# Side-chain replacements in a minibinder against a Streptomyces DUF6368 family protein

Target sequence: MTGPVLVVELPRALSQAALSRLHVLLLSSSTCCEDHGGATFDVSVPGGALGIRSGEGPRPFLVGVGDSVLGTTDDDGEMHVAGLIGFVPTHSITVSAMFNDAVDHTATALLTAAVLDAVGEGVAWAELRYGQESSVAGLEGVIATTTEPPMAYGSAGFLRAWAAQPAFRLVK

Starting binder, 64 residues: MSKERKRLKKSKLKLYYKRFNKTIPIKNPEEFFYFLYEEGAIDEEELEELLEVFSEDDFEDIFD

A model of the two together, with the target as the first chain:
Amino acid sequence: MTGPVLVVELPRALSQAALSRLHVLLLSSSTCCEDHGGATFDVSVPGGALGIRSGEGPRPFLVGVGDSVLGTTDDDGEMHVAGLIGFVPTHSITVSAMFNDAVDHTATALLTAAVLDAVGEGVAWAELRYGQESSVAGLEGVIATTTEPPMAYGSAGFLRAWAAQPAFRLVK
Amino acid sequence: MSKERKRLKKSKLKLYYKRFNKTIPIKNPEEFFYFLYEEGAIDEEELEELLEVFSEDDFEDIFD
């Protein structure tokens, strides 16, 4: 699993309408979109579809809908997260880049922001790299940050603002 | 490794399993990690990490 990953935490299963908007987003953003079953999509996303200036071909992603990643933590973990984001997470969307170039980190953030817009609910989270806490503090759309472990929680606007910073890079 | 990072890696591995396990079902995590390594989906450092961090109990819901 070479590339970076972002997760959207959700308060409930996606409605059929929200899932349909997710499908439409993935189809319209990709040159190839394949469902591998269980709402797991294999998509090839050109940078131009995300507003990224790119001289390379489409970037491969896996996008899957499933149970909450954070909500399956022990009781203390679940209560802590709910206090930070304003809901108990029960479901999630995972956006996983298959490559690890700088363009793939930016594309992961922008695709995840588009996913948030399409489904209309949820909060993205990411582990922070050493020294990134100050970089994300005060950005538009940041909901919470923590230090142990170092995490940021935010909206689509947060992901776009963060991804626009020089030397932007996710924990892979 | 933090609990959050381990859970994130597990979520990613579920996606990779659905993407790559097309013909003969791989039924245990060690075999799957070596398969991913041979396919070029993970490198040697990632392979070593996955073998150290995950056990069969972590993947009961993946290999159904």
């Amino acid at each position: 699993m070479t590339g970076p990953v972002l997760v959207v935490e959700l308060p409930r299963a996606l409605s059929q309408a929200a899932l349909s908007r997710l499908h439409v987003l993935l189809l319209s953003s990709s040159t190839c979109c394949e469902d591998h079953g269980g709402a797991t999509f294999d998509v090839s996303v050109p940078g131009g579809a995300l507003g990224i200036r790119s001289g390379e071909g489409p970037r491969p992603f896996l996008v899957g809908v499933g149970d909450s990643v954070l909500g399956t933590t022990d009781d203390d973990g679940e209560m802590h997260v709910a206090g930070l984001i304003g809901f108990v997470p029960t479901h999630s969307i995972t956006v996983s880049a298959m490559f690890n170039d700088a363009v793939d980190h930016t594309a992961t953030a922008l695709l995840t922001a588009a996913v948030l817009d399409a489904v209309g609910e949820g909060v993205a989270w990411a582990e922070l790299r050493y020294g990134q806490e100050s970089s994300v503090a005060g950005l538009e759309g940041v909901i919470a940050t923590t230090t142990e472990p170092p995490m940021a929680y935010g909206s689509a606007g947060f992901l776009r603002a963060w991804a626009a910073q020089p030397a932007f890079r996710l924990v892979k | 490794m933090s609990k959050e990072r381990k859970r994130l890696k597990k979520s990613k591995l579920k996606l990779y399993y659905k993407r790559f396990n097309k013909t003969i079902p791989i039924k245990n995590p060690e075999e799957f990690f070596y398969f991913l390594y041979e396919e070029g989906a993970i490198d040697e450092e990632e392979l070593e990490e996955l073998l150290e961090v995950f056990s069969e109990d972590d993947f009961e819901d993946i290999f159904d």

The site lay across a group of target strands, including V5, H36, T40, D42, L62, T94, W125 and E127, and the surrounding loops and chain ends. The binder met it mainly with helix 1, while binder residues A41, I42 and E46 reached the target's N-terminus.

All structures and outcomes here came from computational predictions of the interface, and none was measured. Each step was built on and compared with the reference, meaning the best design up to that point.

## Step 1: L8V/L15F

Binder L8 had packed against target V5 and W125, and binder L15 against target T40, L62 and T94. The predicted affinity class for L8V/L15F was severely compromised.

V8 kept the same partners, and F15 extended to target G64 and V65, but binder Y16, K18 and K22 lost some packing. The ring may have been too bulky for the strand surface, though neither replacement was tested alone.

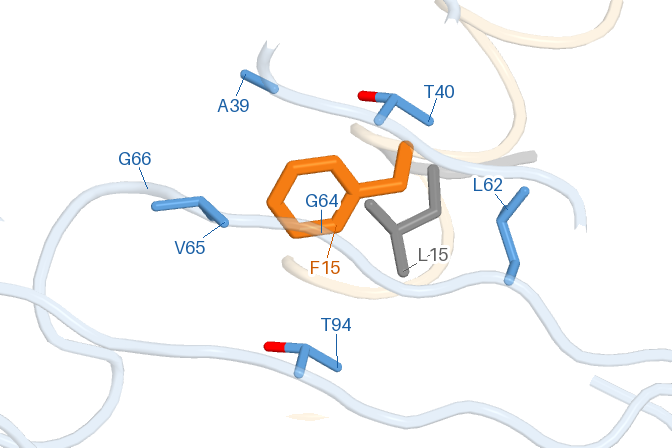
L15F near target T40, L62, G64 and T94, with the old side chain gray, the new one orange and target residues blue. Each close-up shows one of several predicted models, with close polar atoms joined by dashes; the description keeps to bonds found in a majority of the models.

## Step 2: K22R

Binder K22, just past helix 1, had packed on target H36 and hydrogen-bonded to it. For K22R, the computed call was no real difference.

R22 gave up H36 for a salt bridge with target E34, apparently an even trade.

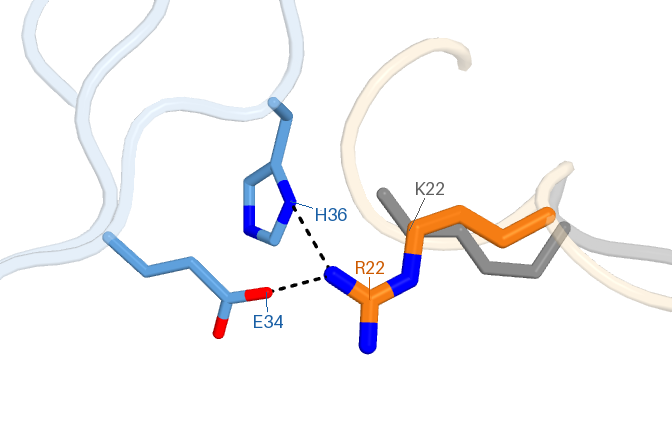
K22R with target E34 and H36.

## Step 3: K3R

Binder K3, early in helix 1, had only grazed target T73. Looking at K3R, the predicted binding verdict was neutral.

R3 formed a salt bridge with target D75. Such pairs at an interface's edge compete with water, which may explain the lack of benefit.

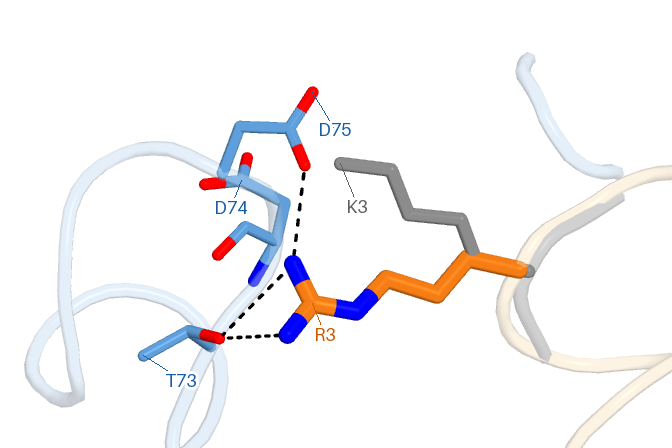
K3R beside target T73, D74 and D75.

## Step 4: L15F/F20Y

Binder L15 had rested on target T40, L62 and T94, and binder F20 on target M98. On this prediction, L15F/F20Y would make binding weaker.

F15 reached target G64 and V65 but left L62, Y20 hardly met M98, and binder S11 lost its hydrogen bond to target T94. A second loss involving L15F pointed toward the ring, although Y20 could have contributed.

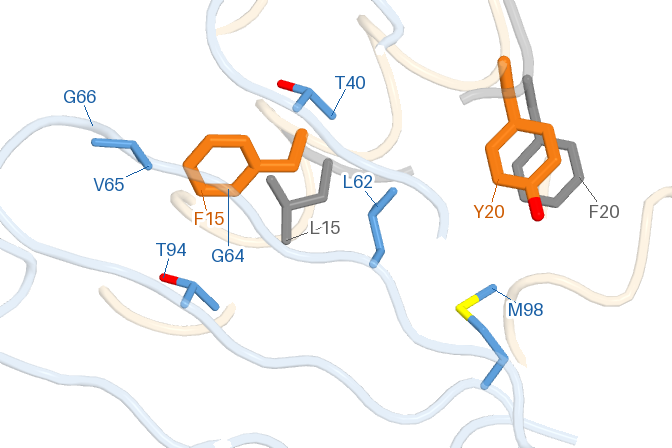
L15F/F20Y with target T40, L62, G64, T94 and M98.

## Step 5: R5N/L13F

In helix 1, binder R5 had formed a salt bridge with target E127, and L13 had packed on target M1. Predicted affinity for R5N/L13F was heavily compromised.

N5 still hydrogen-bonded to E127 but could not pair with its charge, and F13 found no stable partner. Binder F20 also came off target M98. The lost salt bridge was a plausible cause, but was not isolated.

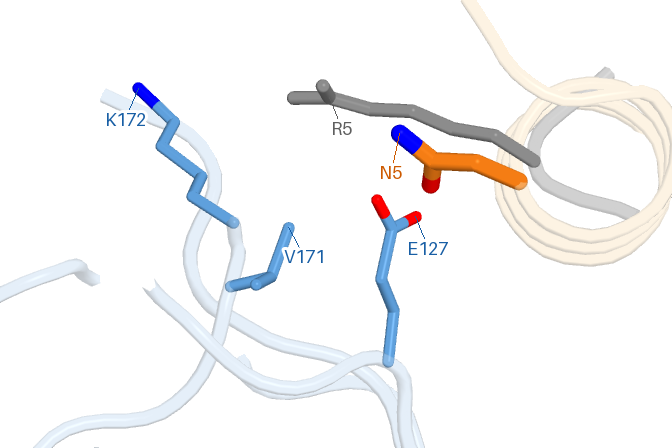
R5N near target E127, V171 and K172.

## Step 6: R7F/E46K

Binder R7 had packed on target V69 and hydrogen-bonded to the T72 backbone. Binder E46, in helix 3, had touched target M1 and bonded to the M1 and T2 backbone. The computed call on R7F/E46K was far worse.

The complex could not be modelled reliably, leaving no contacts to interpret. Reversing the charge near the target's N-terminus and K172 may have been costly, as may the ring at position 7.

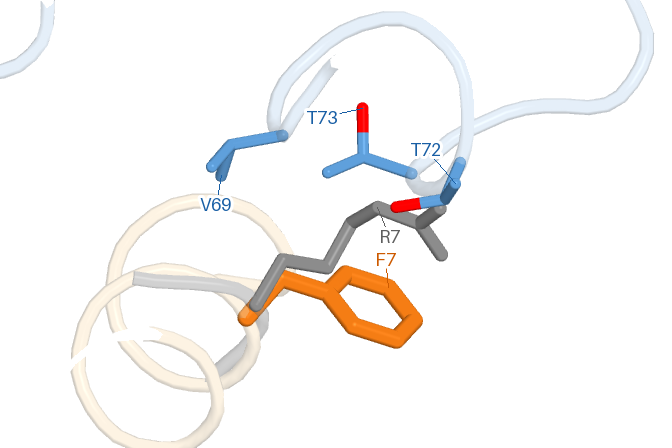
R7F with target V69, T72 and T73.

## Step 7: R7L/L13Y

Binder R7 had engaged target V69 and T72, and binder L13 had lain against target M1. For R7L/L13Y, the modelled binding verdict was neutral.

L7 kept V69 without the hydrogen bond. Y13 packed on target T2 and bonded to it, while several other binder residues left M1. Gains and losses may have cancelled.

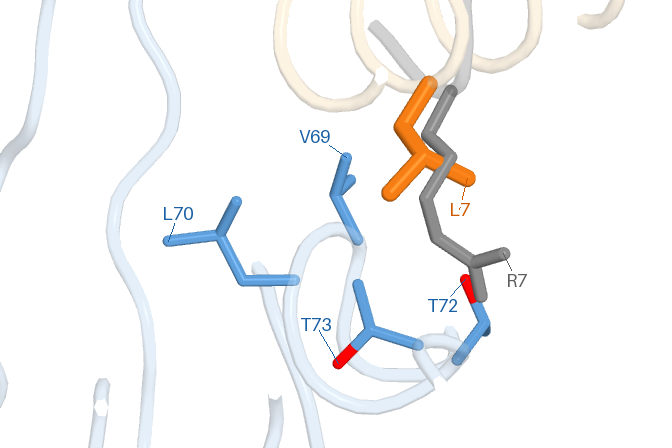
R7L among target V69, L70, T72 and T73.

## Step 8: K9F

Binder K9, in helix 1, had packed on target M1. K9F was predicted to make binding weaker.

F9 only brushed target K172. Binder K12 shifted toward target T2, and L13 and Y16 also lost M1. Similar losses had been tolerated in step 7, so the contacts explained this only partly; a flexible, polar side chain probably suited the spot better.

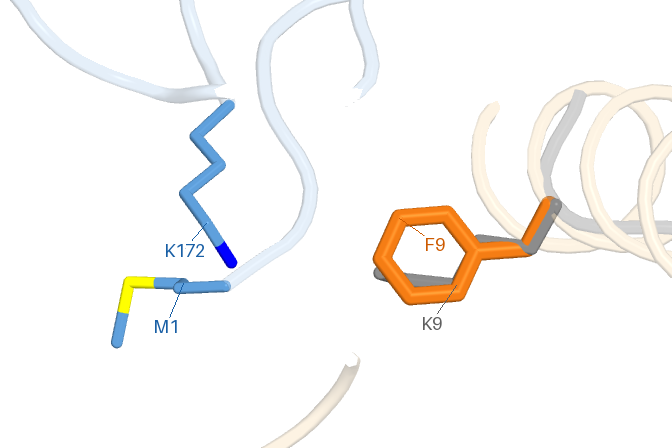
K9F with target M1 and K172.

## Step 9: S2R/A41Q

Binder S2, ahead of helix 1, had scarcely reached target P149. The backbone of binder A41, in a loop, had hydrogen-bonded to target M1 and T2. The predicted affinity class for S2R/A41Q was improved, and this design became the reference.

R2 packed on P149, while Q41 kept only the M1 bond and binder E4 lost target M151. Arginine's longer reach to the proline may have helped, but the credit belonged to the pair.

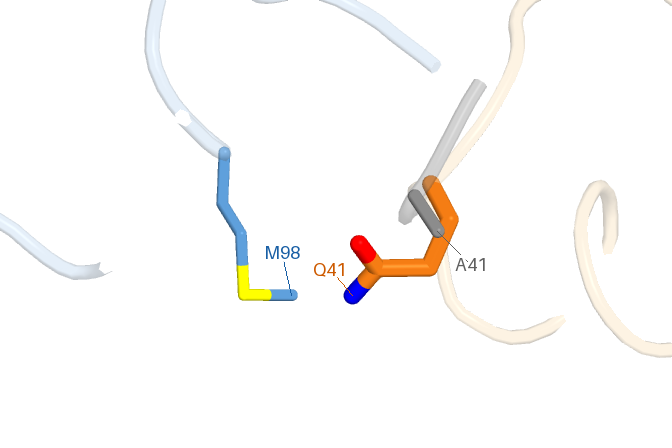
A41Q near target M98.

## Step 10: S11A

Binder S11, midway along helix 1, had hydrogen-bonded to target T94. The computed call for S11A was no difference.

A11 made only faint contact with target V69 and T94. The hydroxyl seemed dispensable, perhaps offset by alanine's preference for helices.

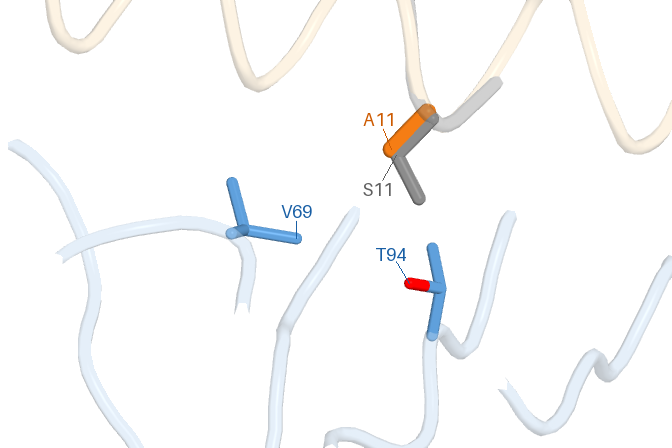
S11A with target V69 and T94.

## Step 11: R19N

Binder R19, late in helix 1, had packed on target H36, D42 and L62 and formed a salt bridge with D42. Looking at R19N, the predicted verdict was strongly unfavorable.

N19 retained only L62. This lone replacement suggested that the position needed length and positive charge to engage D42.

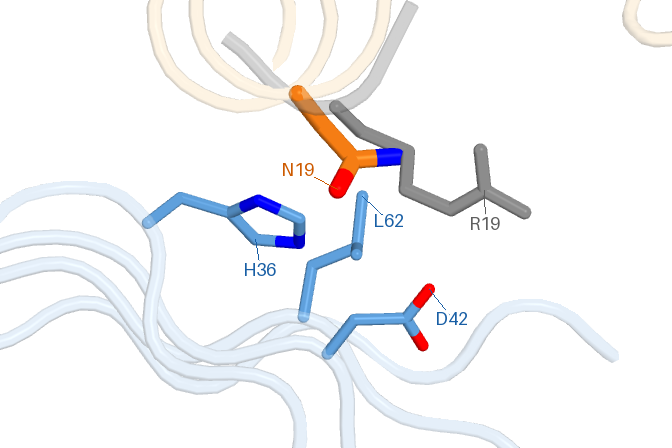
R19N facing target H36, D42 and L62.

## Step 12: R19K/E46D

Binder R19 had paired with target D42 beside H36 and L62, and binder E46 had packed on target M1 and bonded to its backbone. On this prediction, R19K/E46D would leave binding about the same.

K19 preserved the salt bridge and packing and added target M98. D46 exchanged M1 for a salt bridge with target K172. Keeping both charges probably made the pair tolerable.

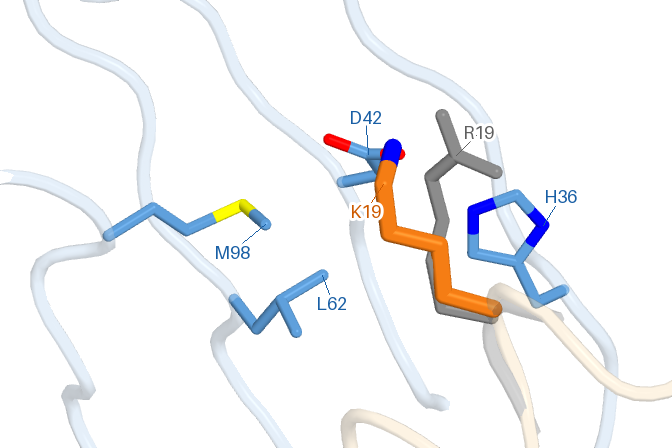
R19K with target H36, D42, L62 and M98.

## Step 13: K12V/K18R

In helix 1, binder K12 had packed on target M1 and V5 and bonded to the M1 and G3 backbone, while K18 had packed on target T40. Predicted affinity for K12V/K18R was essentially unaltered.

V12 lost the hydrogen bonds but packed on target M1, V5 and S96. R18 added bonds to target T40 and the G38 backbone, possibly compensating.

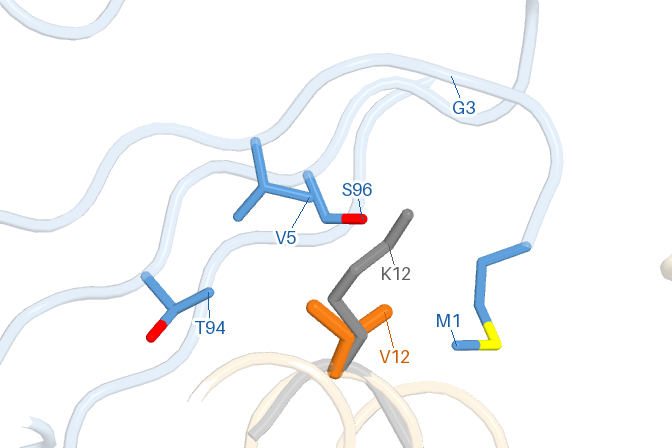
K12V among target M1, G3, V5 and S96.

## Step 14: Y16V/K18L

Binder Y16, in helix 1, had spanned target M1, L62 and M98, and binder K18 had rested on target T40. The modelled call on Y16V/K18L was much worse.

L18 still packed on T40, but V16 fell almost out of reach of tyrosine's partners. Binder R19 lost target H36, and binder E46 lost M1. Removing the ring from this hydrophobic patch was the likelier cause, though it was not tested separately.

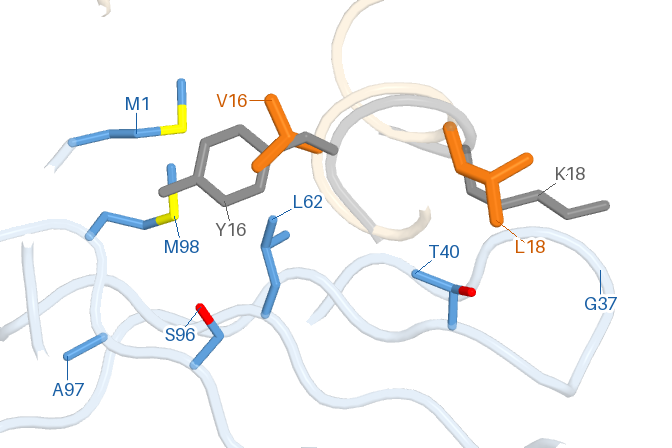
Y16V/K18L with target M1, T40, L62 and M98.

## Step 15: S11T

Binder S11 had hydrogen-bonded to target T94. The predicted binding verdict on S11T was neutral.

T11 packed on target V69 and T94 instead. Together with S11A, this suggested that various small side chains would fit.

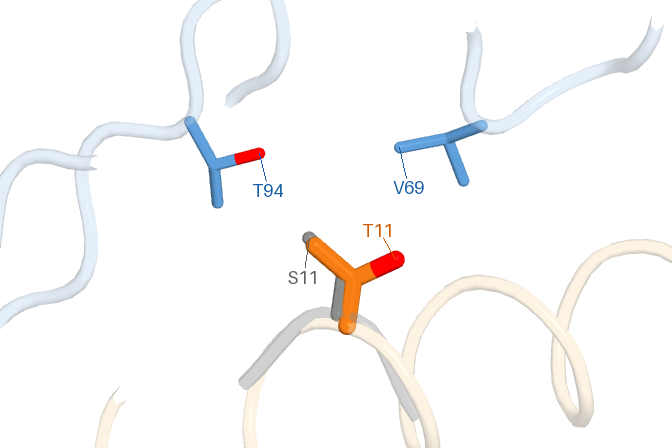
S11T beside target V69 and T94.

## Step 16: R2Y

Binder R2 had packed on target P149. R2Y was predicted to make binding no different.

Y2 lay across target E148, P149 and P150, and binder E4 regained target M151. Aromatic rings often stack well on prolines, but here the wider contact seemed only to match arginine.

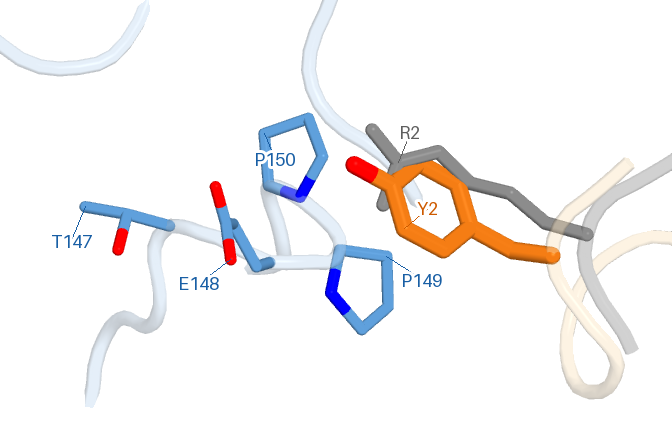
R2Y along target E148, P149 and P150.

## Step 17: K18R/E46D

Binder K18 had touched target T40, and binder E46 had packed on target M1 and bonded to its backbone. The predicted affinity class for K18R/E46D was compromised.

R18 packed on T40 without the hydrogen bonds of step 13, and D46 hovered near target M1, T2 and K172 without the salt bridge of step 12. Each replacement had appeared in a neutral pair, so their effects probably depended on context.

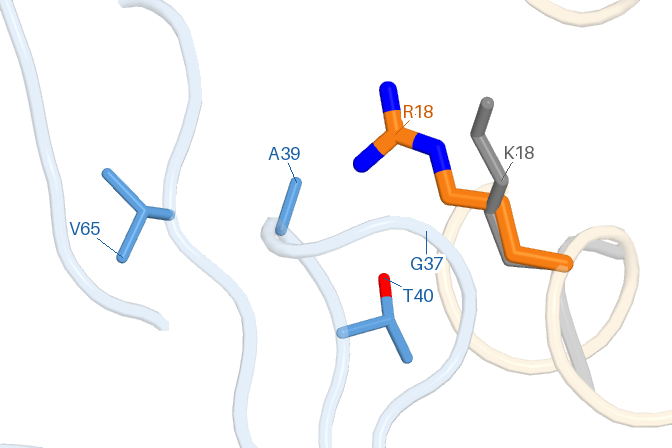
K18R near target G37, A39 and T40.

## Step 18: L8A

Binder L8, in helix 1, had packed on target V5 and W125. The computed call for L8A was better, and this design became the reference.

A8 only skimmed target V5, V69 and W125, and binder K12 lost its packing on target M1 and V5. However, binder E4 now packed on W125, and binder R2 moved from target P149 to P150 and formed a salt bridge with E127. The smaller side chain may have let the start of the helix settle differently. Valine here had been tried only alongside L15F, so it offered no clean comparison.

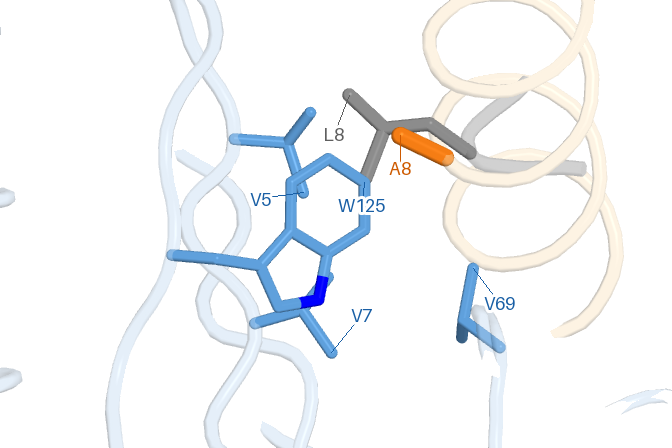
L8A with target V5, V69 and W125.

## Step 19: S11T/L15Y

Binder S11 had bonded to target T94, and binder L15 had packed on target T40, L62, V63, G64 and T94. Looking at S11T/L15Y, the predicted verdict was strongly unfavorable.

No dependable binding arrangement emerged. Because S11T alone had been neutral on the previous reference, tyrosine was the likelier cause, consistent with both L15F designs.

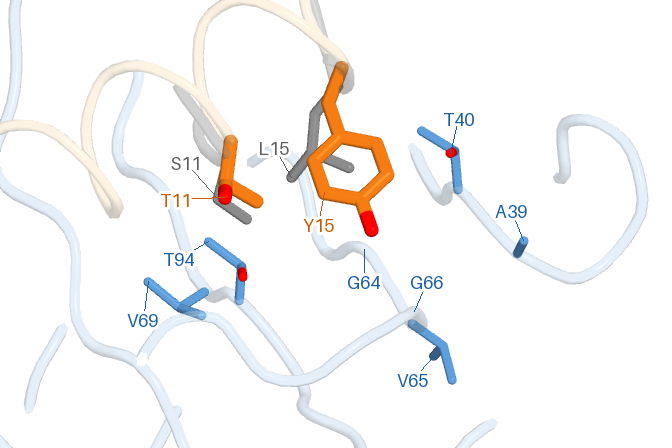
S11T/L15Y with target T40, G64, V69 and T94.

## The best design

The best design carried S2R/A41Q from step 9 and L8A from step 18. It was predicted to bind better than the start, with a confidently modelled interface.

Final sequence: MRKERKRAKKSKLKLYYKRFNKTIPIKNPEEFFYFLYEEGQIDEEELEELLEVFSEDDFEDIFD

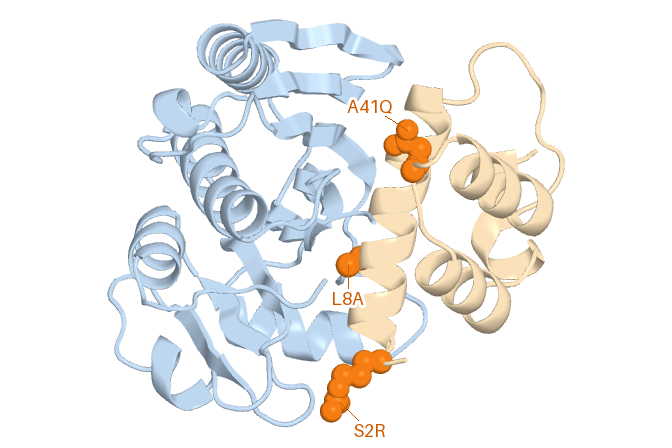
The final complex, with the target pale blue, the binder pale orange and the side chains changed from the start as orange spheres.

## What this target wanted

The predictions favored an interface carried by helix 1. The clearest requirement was a long, positive side chain at binder position 19, facing target D42: arginine served, lysine was tolerated alongside E46D, and asparagine was costly. Alanine was preferred to leucine at position 8, near target V5 and W125. Paired replacements suggested keeping leucine at 15 against target T40, L62 and T94, a large ring at 16 over target L62 and M98, arginine at 5 for target E127, and glutamate at 46 near the target's N-terminus and K172.

At binder position 2, arginine and tyrosine did similarly well beside the target's prolines, both with Q41 present. Position 11 accepted serine, alanine or threonine, and positions 3 and 22 took lysine or arginine. The predictions argued against phenylalanine at 9 and, less directly, against aromatic rings at 15, a small residue at 16 and a positive charge at 46.